Shaping a minibinder against the N-terminal domain of RimO

The starting design is an 85-residue minibinder that lays its first helix across a mostly helical face of its target, the MTTase N-terminal domain of the ribosomal protein uS12 methylthiotransferase RimO from Nitratiruptor sp. All structures and outcomes here are computed predictions, with no binding measured.

Target sequence: KKLHVVSLGCTKNLVDTEVMLARLPEYEITQIPEEADLIIVNTCGFIGPAKEESLQTVFDLHSRRKKDSTLVMAGCLSERYKEELQKEMPEVDIFTGVGDYAKIDELISQKKS

Starting design: SPEARKADNEAYYATAIGFILFKFALKDGISQKEHDRWVDDLEKLVEYYRSALSSSRYRKFRRKLEVARKITAKEAYQDADIILN

Folding the sequences together gives this model.
């Protein structure tokens, strides 16, 4: 299984990304999103330009991804606006916040089942 | 055609980002002047992409604009779901 990960914003997002990767040992990292079975975007939500960049990145990856891949939106933007995003972005399979990153593997299993 | 579907999707995502950012701004709180400017700017965005958007996606965005104009910024702040869903 292949994983493509994008970590936007600050050093905290990089650490959170590493926690999520530690829960996904069966995945091999790829730099090619079209090859990925799982795509995680760790978003930034502190300022308007970062919000726009995060949304654009998610939509770009959705348009390029395999149809059977799983698209996860994580991080500050997803945590702050989860309900709004769930209604507006059906393209995303899983929305996670900081509290959920340690069990990302469970969330992915539940979505795929 | 594949080219028309690609253009429709690109127009859709560019337009959708605008409405999502508006929904965030409503949740965070904005003045009536800011609300009116958002709706005017979103209308320009929707019309810019009109020829690329499928009819159903264009009508969806037009409906969102119609709702947004009926509701004051104070009302939208209290229930952002009314405008965008």

The binder's Ile17, Ile20, Leu21 and Phe24 cover a hydrophobic patch formed by target Leu55, Phe59, Leu77, Tyr81, Leu85 and Met89. Along its rim, the binder's Lys23, Lys27 and Asp28 meet opposite charges, as does Asp81 from helix 5. Each trial makes mutations in the binder and is compared with the baseline, the best design so far.

Would Tyr13Ser + Leu84Lys improve the starting design? Tyr13, in helix 1, rests against target Phe59 and Glu91, while Leu84, in helix 5, grazes target Glu88. Yes, an improvement is predicted, and this becomes the baseline. Ser13 keeps only the Phe59 contact, Lys84 finds no lasting partner, and binder Phe24 now reaches target Glu84. These contacts do not readily explain the gain, and neither mutation can be credited alone.

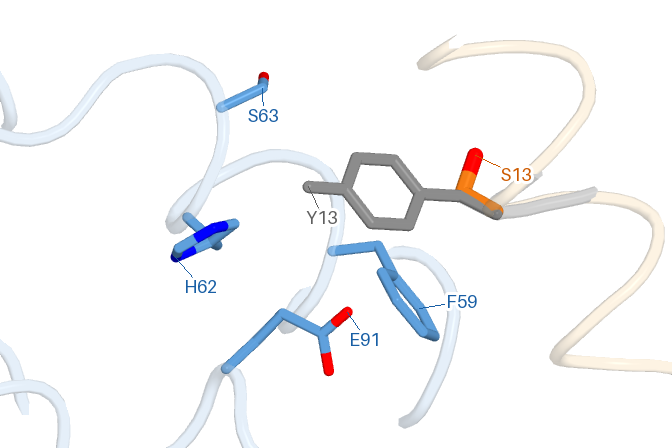
Tyr13Ser near target Phe59 and Glu91, with the old side chain gray, the new one orange and target residues blue. The close-ups each come from a single predicted structure, whose polar contacts are dashed; the text follows the consensus of the predictions, so the two can differ.

Is Tyr12Met + Asp81Trp worth making? Tyr12, in helix 1, brushes target Phe59 and Glu91, and Asp81 has no steady partner in this baseline. Not for binding, as no change is expected. Met12 skims Glu91 and Trp81 stays unengaged, so both positions seem peripheral.

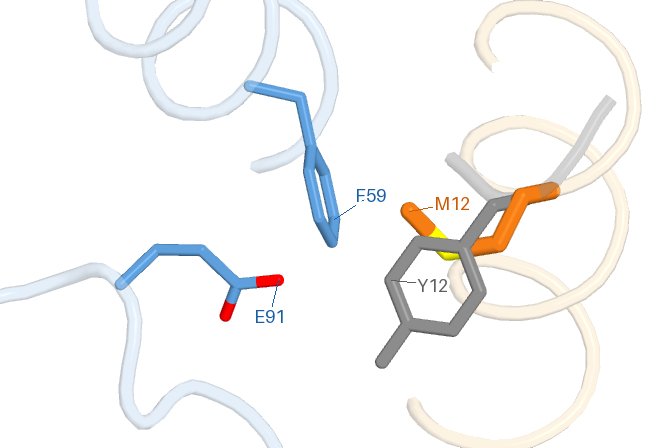
Tyr12Met beside target Phe59 and Glu91.

How does Phe24Leu alter recognition of the target? The ring lies against target Leu55, Leu77, Tyr81, Glu84 and Leu85. Predicted recognition is about the same, and the baseline stays. Of those partners Leu24 retains only Tyr81, while binder Leu21 gains packing against target Lys51 and Glu52. An aromatic ring appears dispensable here, despite its wide reach.

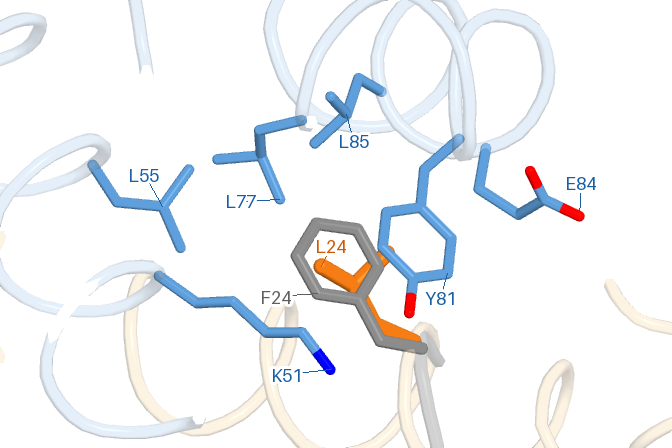
Phe24Leu among target Leu55, Leu77, Tyr81 and Leu85.

Would swapping the baseline for the Lys84Phe variant improve the binder? Lys84 has no regular contact with the target. Yes, the prediction improves, and Phe84 is carried forward. The ring settles against target Glu88, and binder Leu21 picks up target Lys51 and Glu52. Glutamate has a nonpolar stem beneath its charge, and covering it may give helix 5 a useful foothold.

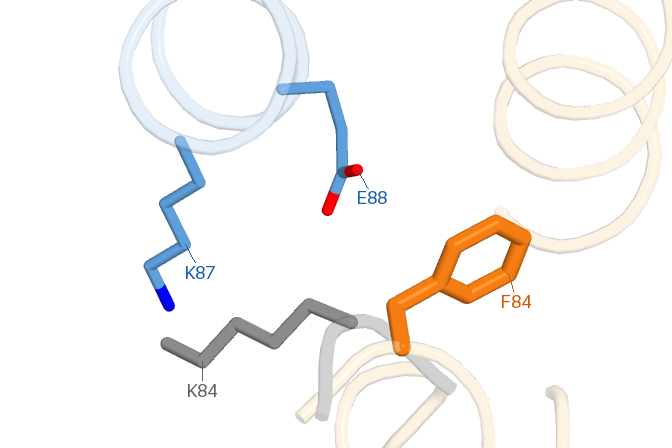
Lys84Phe beside target Lys87 and Glu88.

Is it worth introducing Ala16Val + Phe24Val into helix 1? Ala16 just reaches target Phe59, and Phe24 sits on target Leu77, Tyr81 and Leu85. Probably not, since binding is predicted to fall. Val16 packs against Phe59, while Val24 touches target Lys51 and Tyr81 but misses the leucines. Valine is short and branches next to the backbone, which suits helices poorly, so either site could be responsible.

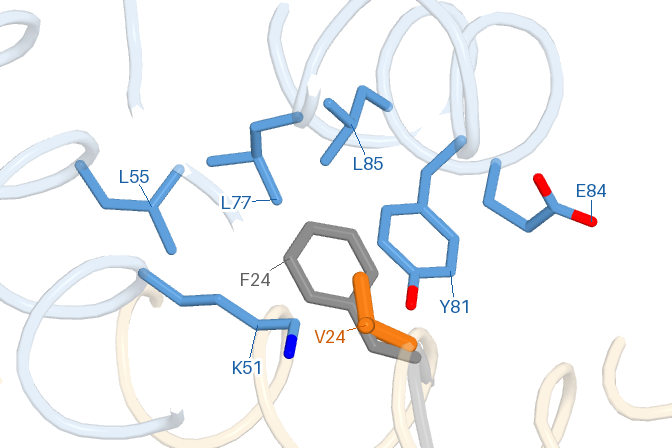
Phe24Val among target Lys51, Leu77, Tyr81 and Leu85.

What does Ser13Tyr + Phe24Leu do to recognition? Ser13 contacts target Phe59, and Phe24 covers target Leu77, Tyr81 and Leu85. Modelled recognition is essentially unchanged, so neither is kept. Tyr13 regains target Glu91, and Leu24 holds Tyr81 and Leu85. Both positions seem to allow some choice of size.

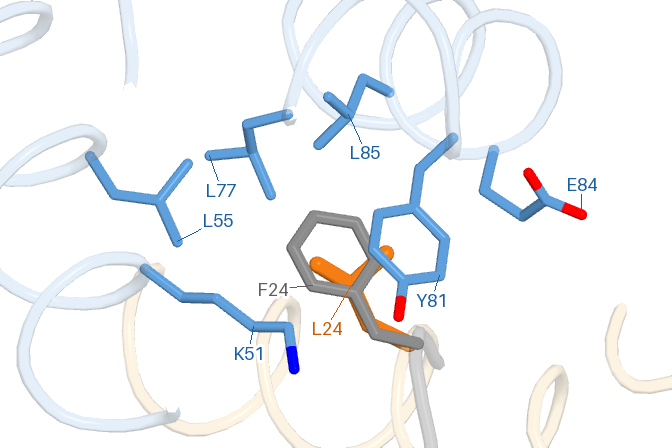
Phe24Leu with target Leu77, Tyr81 and Leu85.

Would Ser13Tyr + Lys64Arg make a better design? Ser13 lies on target Phe59, while Lys64, in helix 3, has no stable target contact. No, it is predicted to be a lateral change. Tyr13 stays on Phe59, and Arg64 forms a salt bridge with target Glu88. Surface ion pairs often repay little more than the cost of displacing water, which may be the case here.

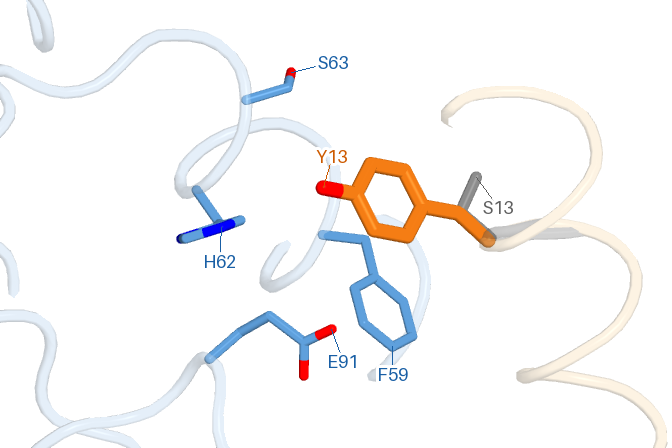
Ser13Tyr near target Phe59, His62 and Glu91.

Is Asp28Gln + Phe84Asn worthwhile? Asp28 forms a salt bridge with target Arg80 and both packs against and hydrogen-bonds to target Tyr81, while Phe84 leans on target Glu88. Probably not, as predicted binding falls sharply. Gln28 hydrogen-bonds to Arg80 and Tyr81 but has no charge to offer, and Asn84 only grazes target Lys87 and Glu88. Losing the ion pair, the ring's packing or both could explain the drop.

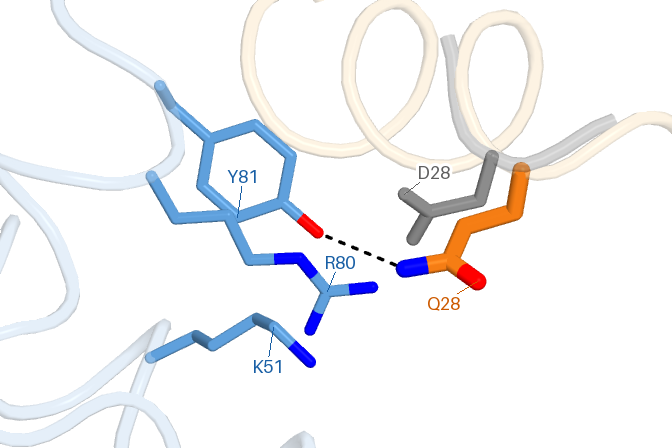
Asp28Gln with target Lys51, Arg80 and Tyr81.

How does recognition respond to Ile17Glu + Lys23Leu + Val39Ala? Ile17 packs against target Leu55, Gln56 and Phe59, Lys23 lies along target Glu84 and pairs with Glu88, and Val39, in helix 2, is off the interface. Predicted recognition becomes far worse. Glu17 hydrogen-bonds to Gln56 but loses Phe59 and approaches the like charge of target Glu52, while Leu23 gives up the salt bridge. An acid on the hydrophobic patch is a plausible cause, though this trial does not isolate it.

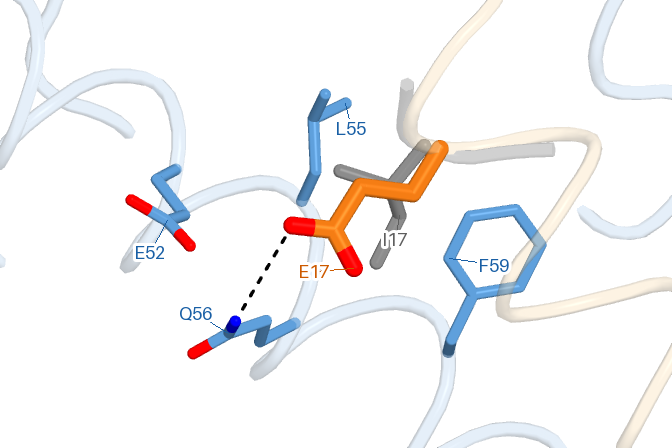
Ile17Glu among target Glu52, Leu55, Gln56 and Phe59.

Would Ala16Ser + Ile20Tyr + Lys27Leu improve on the baseline? Ala16 brushes target Phe59, Ile20 nestles among target Leu55, Phe59, Glu88 and Met89, and Lys27 lies on target Tyr81 while pairing with Glu84. No, a large setback is predicted. The binder can no longer be placed reliably, so its new contacts are unknown. Tyrosine may crowd the centre of the patch, and leucine cannot replace the charge of Lys27.

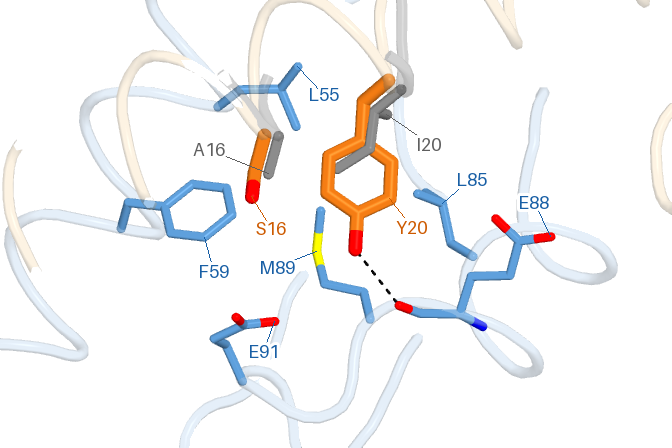
Ile20Tyr and Ala16Ser with target Leu55, Phe59, Glu88 and Met89.

Is Phe24Leu + Lys64Arg + Ala80Leu worth adopting? Phe24 touches target Leu77, Tyr81 and Leu85, while Lys64 and the helix 5 residue Ala80 lack steady partners. Probably, yes. A gain in binding is predicted, and all three enter the baseline. Leu24 keeps Tyr81 and Leu85, Arg64 pairs with target Glu88, and Leu80 lightly touches target Glu84, whose backbone now accepts a hydrogen bond from binder Lys23. The first two mutations brought no gain in earlier trials, which points to Leu80 or the combination without settling which.

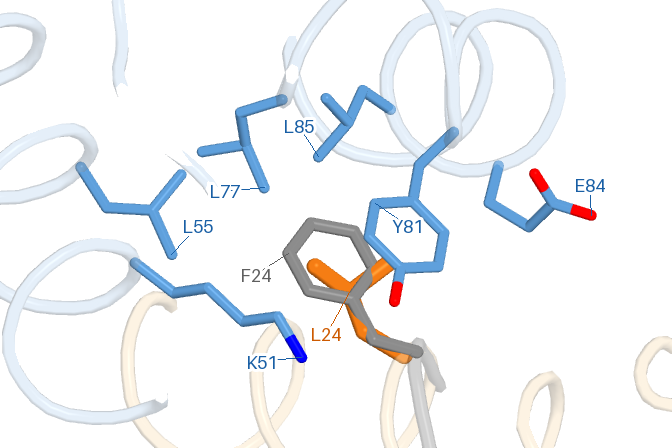
Phe24Leu beside target Tyr81, Glu84 and Leu85.

How does Lys23Leu alone affect recognition? Lys23 packs along target Glu84 and Glu88, bonding to the backbone of the former and pairing with the charge of the latter. Computed recognition hardly changes, and the baseline keeps lysine. Leu23 retains only the Glu84 packing, so the polar contacts seem expendable, perhaps because binder Arg64 also pairs with Glu88. This casts more suspicion on Ile17Glu in the earlier triple mutation, although the baseline was different.

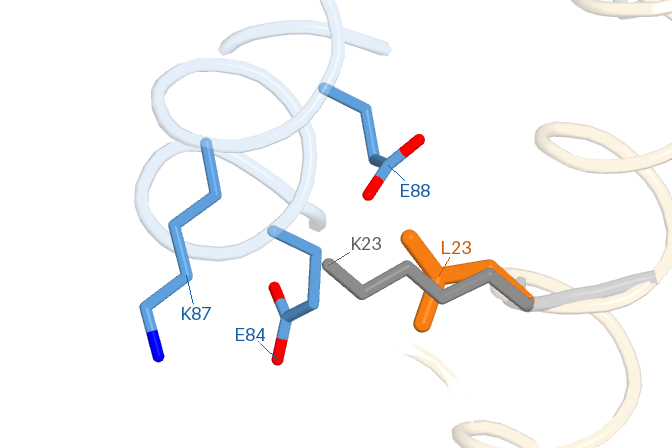
Lys23Leu near target Glu84, Lys87 and Glu88.

Would moving to Leu21Arg + Leu80Trp improve the binder? Leu21 rests on target Lys51, Glu52 and Leu55, and Leu80 skims target Glu84. No, the prediction is much worse. Arg21 makes a salt bridge with Glu52 but leaves Lys51 and Leu55, while Trp80 packs against Glu84. The new ion pair may not make up for lost hydrophobic packing, though the bulky tryptophan could also contribute.

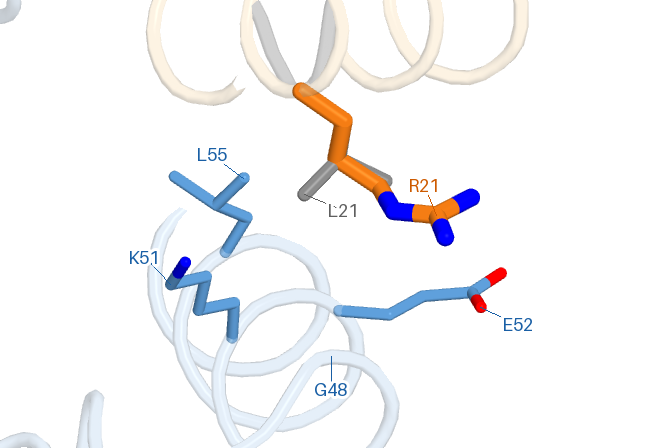
Leu21Arg beside target Lys51, Glu52 and Leu55.

Is there a case for Ile20Met + Leu21Phe? Both original residues touch target Leu55, with Ile20 extending to target Phe59, Glu88 and Met89, and Leu21 to Lys51 and Glu52. Probably not, because predicted binding drops steeply. No trustworthy arrangement of the complex emerges. Both replacements are hydrophobic, which suggests that shape also matters in the middle of the interface.

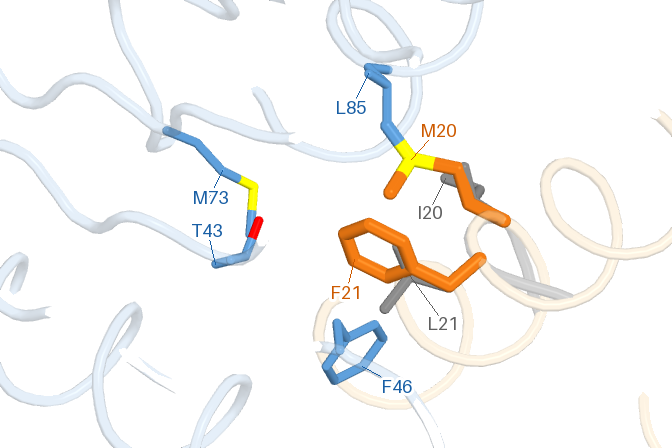
Ile20Met and Leu21Phe near target Phe46, Met73 and Leu85, with the old binder overlaid on the new pose.

What happens to recognition with Lys23Tyr + Leu24Tyr? Lys23 engages target Glu84 and Glu88, and Leu24 sits on target Tyr81 and Leu85. Recognition is predicted to worsen greatly, and the binder's position is too uncertain to read contacts from. Since phenylalanine fits at position 24, a buried hydroxyl is a likelier problem there than the ring, but Tyr23 may be at fault too.

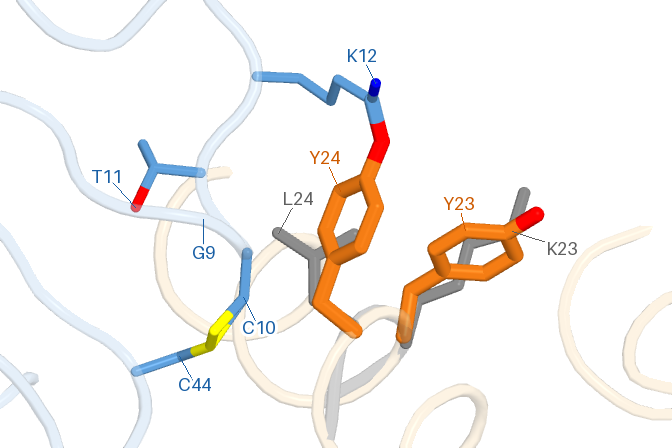
Leu24Tyr and Lys23Tyr near target Cys10, Lys12 and Cys44, with the old binder overlaid on the new pose.

Would Lys27Phe + Asp28Gly + Leu80His be a step up? Lys27 pairs with target Glu84, Asp28 pairs with target Lys51 and Arg80, and both touch target Tyr81, while Leu80 grazes Glu84. No, a major setback is expected. Phe27 preserves the packing without the charge, and Gly28 and His80 hold on to nothing. The missing salt bridges are a likely cause, and glycine may also loosen the helix.

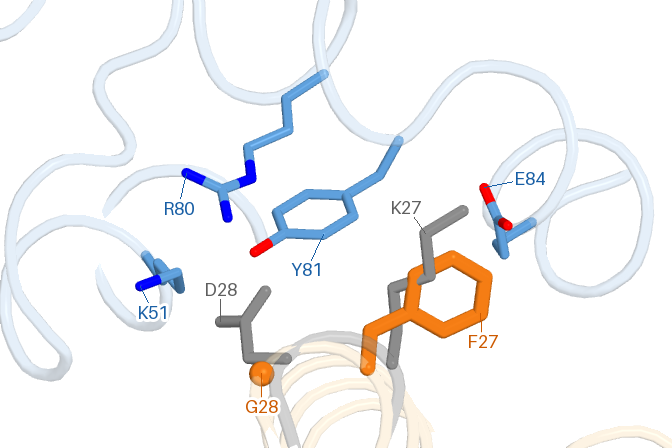
Lys27Phe and Asp28Gly with target Lys51, Arg80, Tyr81 and Glu84.

Does Ile17Thr + Lys23Ala + Leu24Phe pay off? Ile17 covers target Leu55, Gln56 and Phe59, Lys23 meets target Glu84 and Glu88, and Leu24 touches target Tyr81 and Leu85. Probably not, as weaker binding is predicted. Thr17 keeps only Leu55 and Ala23 scarcely reaches Glu84, although Phe24 regains broad packing. Positions 23 and 24 have each tolerated a single mutation, so the smaller, more polar residue at 17 is the leading suspect.

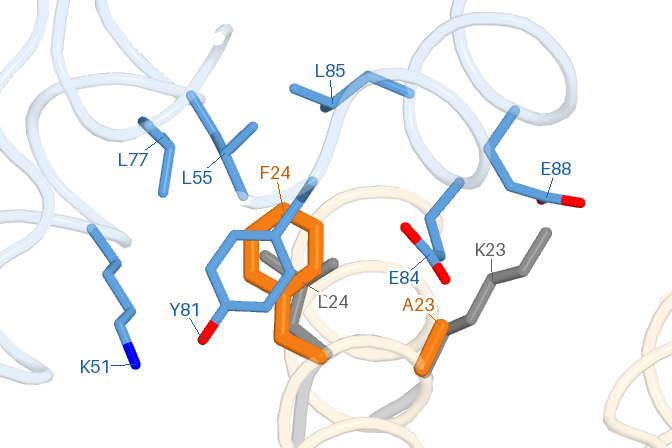
Leu24Phe and Lys23Ala with target Leu77, Tyr81, Glu84 and Glu88.

How does Leu24Met + Tyr49His + Ile82Leu change recognition? Leu24 contacts target Tyr81 and Leu85, whereas Tyr49 in helix 2 and Ile82 in helix 5 make no lasting contact. Predicted recognition stays level, and the baseline stands. Met24 reaches target Lys51, Leu77 and Tyr81, and the other two remain unengaged. A flexible hydrophobic chain apparently serves about as well as leucine here.

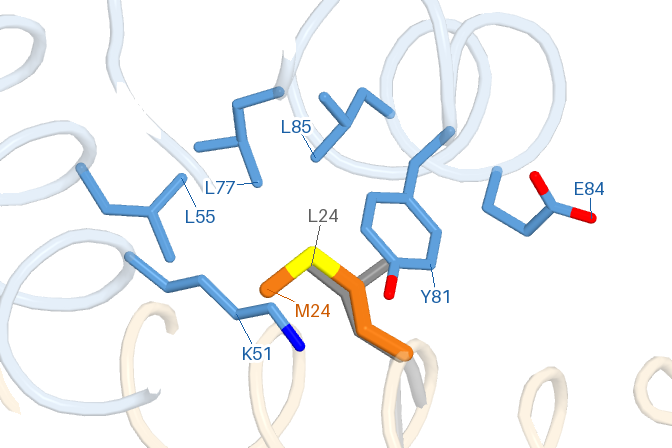
Leu24Met among target Lys51, Leu77 and Tyr81.

Would replacing the baseline with Ile17Tyr + Leu80Arg help? Ile17 lies against target Leu55, Gln56 and Phe59, and Leu80 just reaches target Glu84. No, it is predicted to be far worse. The binder has no dependable placement, so contacts cannot explain the result. Tyrosine may be too large for position 17, though an effect of Arg80 in the binder cannot be excluded.

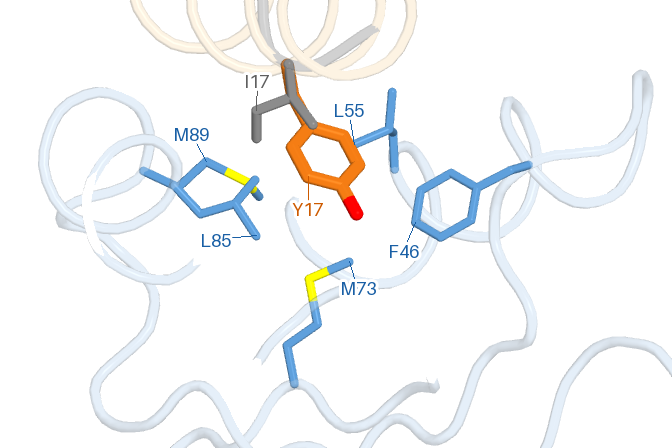
Ile17Tyr near target Phe46, Leu55 and Met89, with the old binder overlaid on the new pose.

The best design overall carries Tyr13Ser + Phe24Leu + Lys64Arg + Ala80Leu + Leu84Phe relative to the start. It is predicted to be far better than the starting design, and its interface is modelled with confidence.

Final design: SPEARKADNEAYSATAIGFILFKLALKDGISQKEHDRWVDDLEKLVEYYRSALSSSRYRKFRRRLEVARKITAKEAYQDLDIIFN

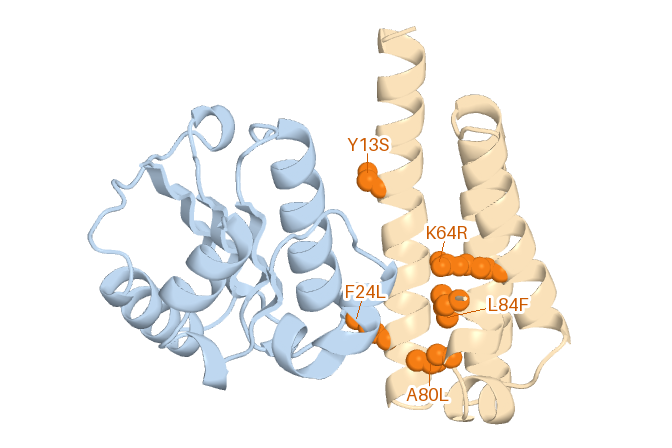
The final complex, with the target pale blue, the binder pale orange and side chains that differ from the start as orange spheres.

Against this target, the predictions favor a helix with a closely fitted aliphatic centre: binder Ile17, Ile20 and Leu21 over target Leu55, Phe59 and their neighbours. Every variant that alters these residues fares worse, although each carries more than one mutation. Binder position 24, next to target Tyr81, is more forgiving and accepts leucine, phenylalanine or methionine.

At the rim, the predictions favor complementary charges, especially binder Lys27 facing target Glu84 and Asp28 facing target Lys51 and Arg80. The salt bridge from binder Lys23 seems less important, and position 13 takes serine or tyrosine. Outside helix 1, the clearest benefit comes from binder Phe84 against target Glu88, while Arg64 and Leu80 are supported only as part of a combination.

The changes to avoid, on the same computed evidence, are charged, polar or aromatic replacements in the aliphatic centre and removal of the charges at binder positions 27 and 28. Valine and tyrosine at position 24 also call for caution. An added salt bridge or a wider set of contacts does not by itself mean better predicted binding, particularly when central packing is lost.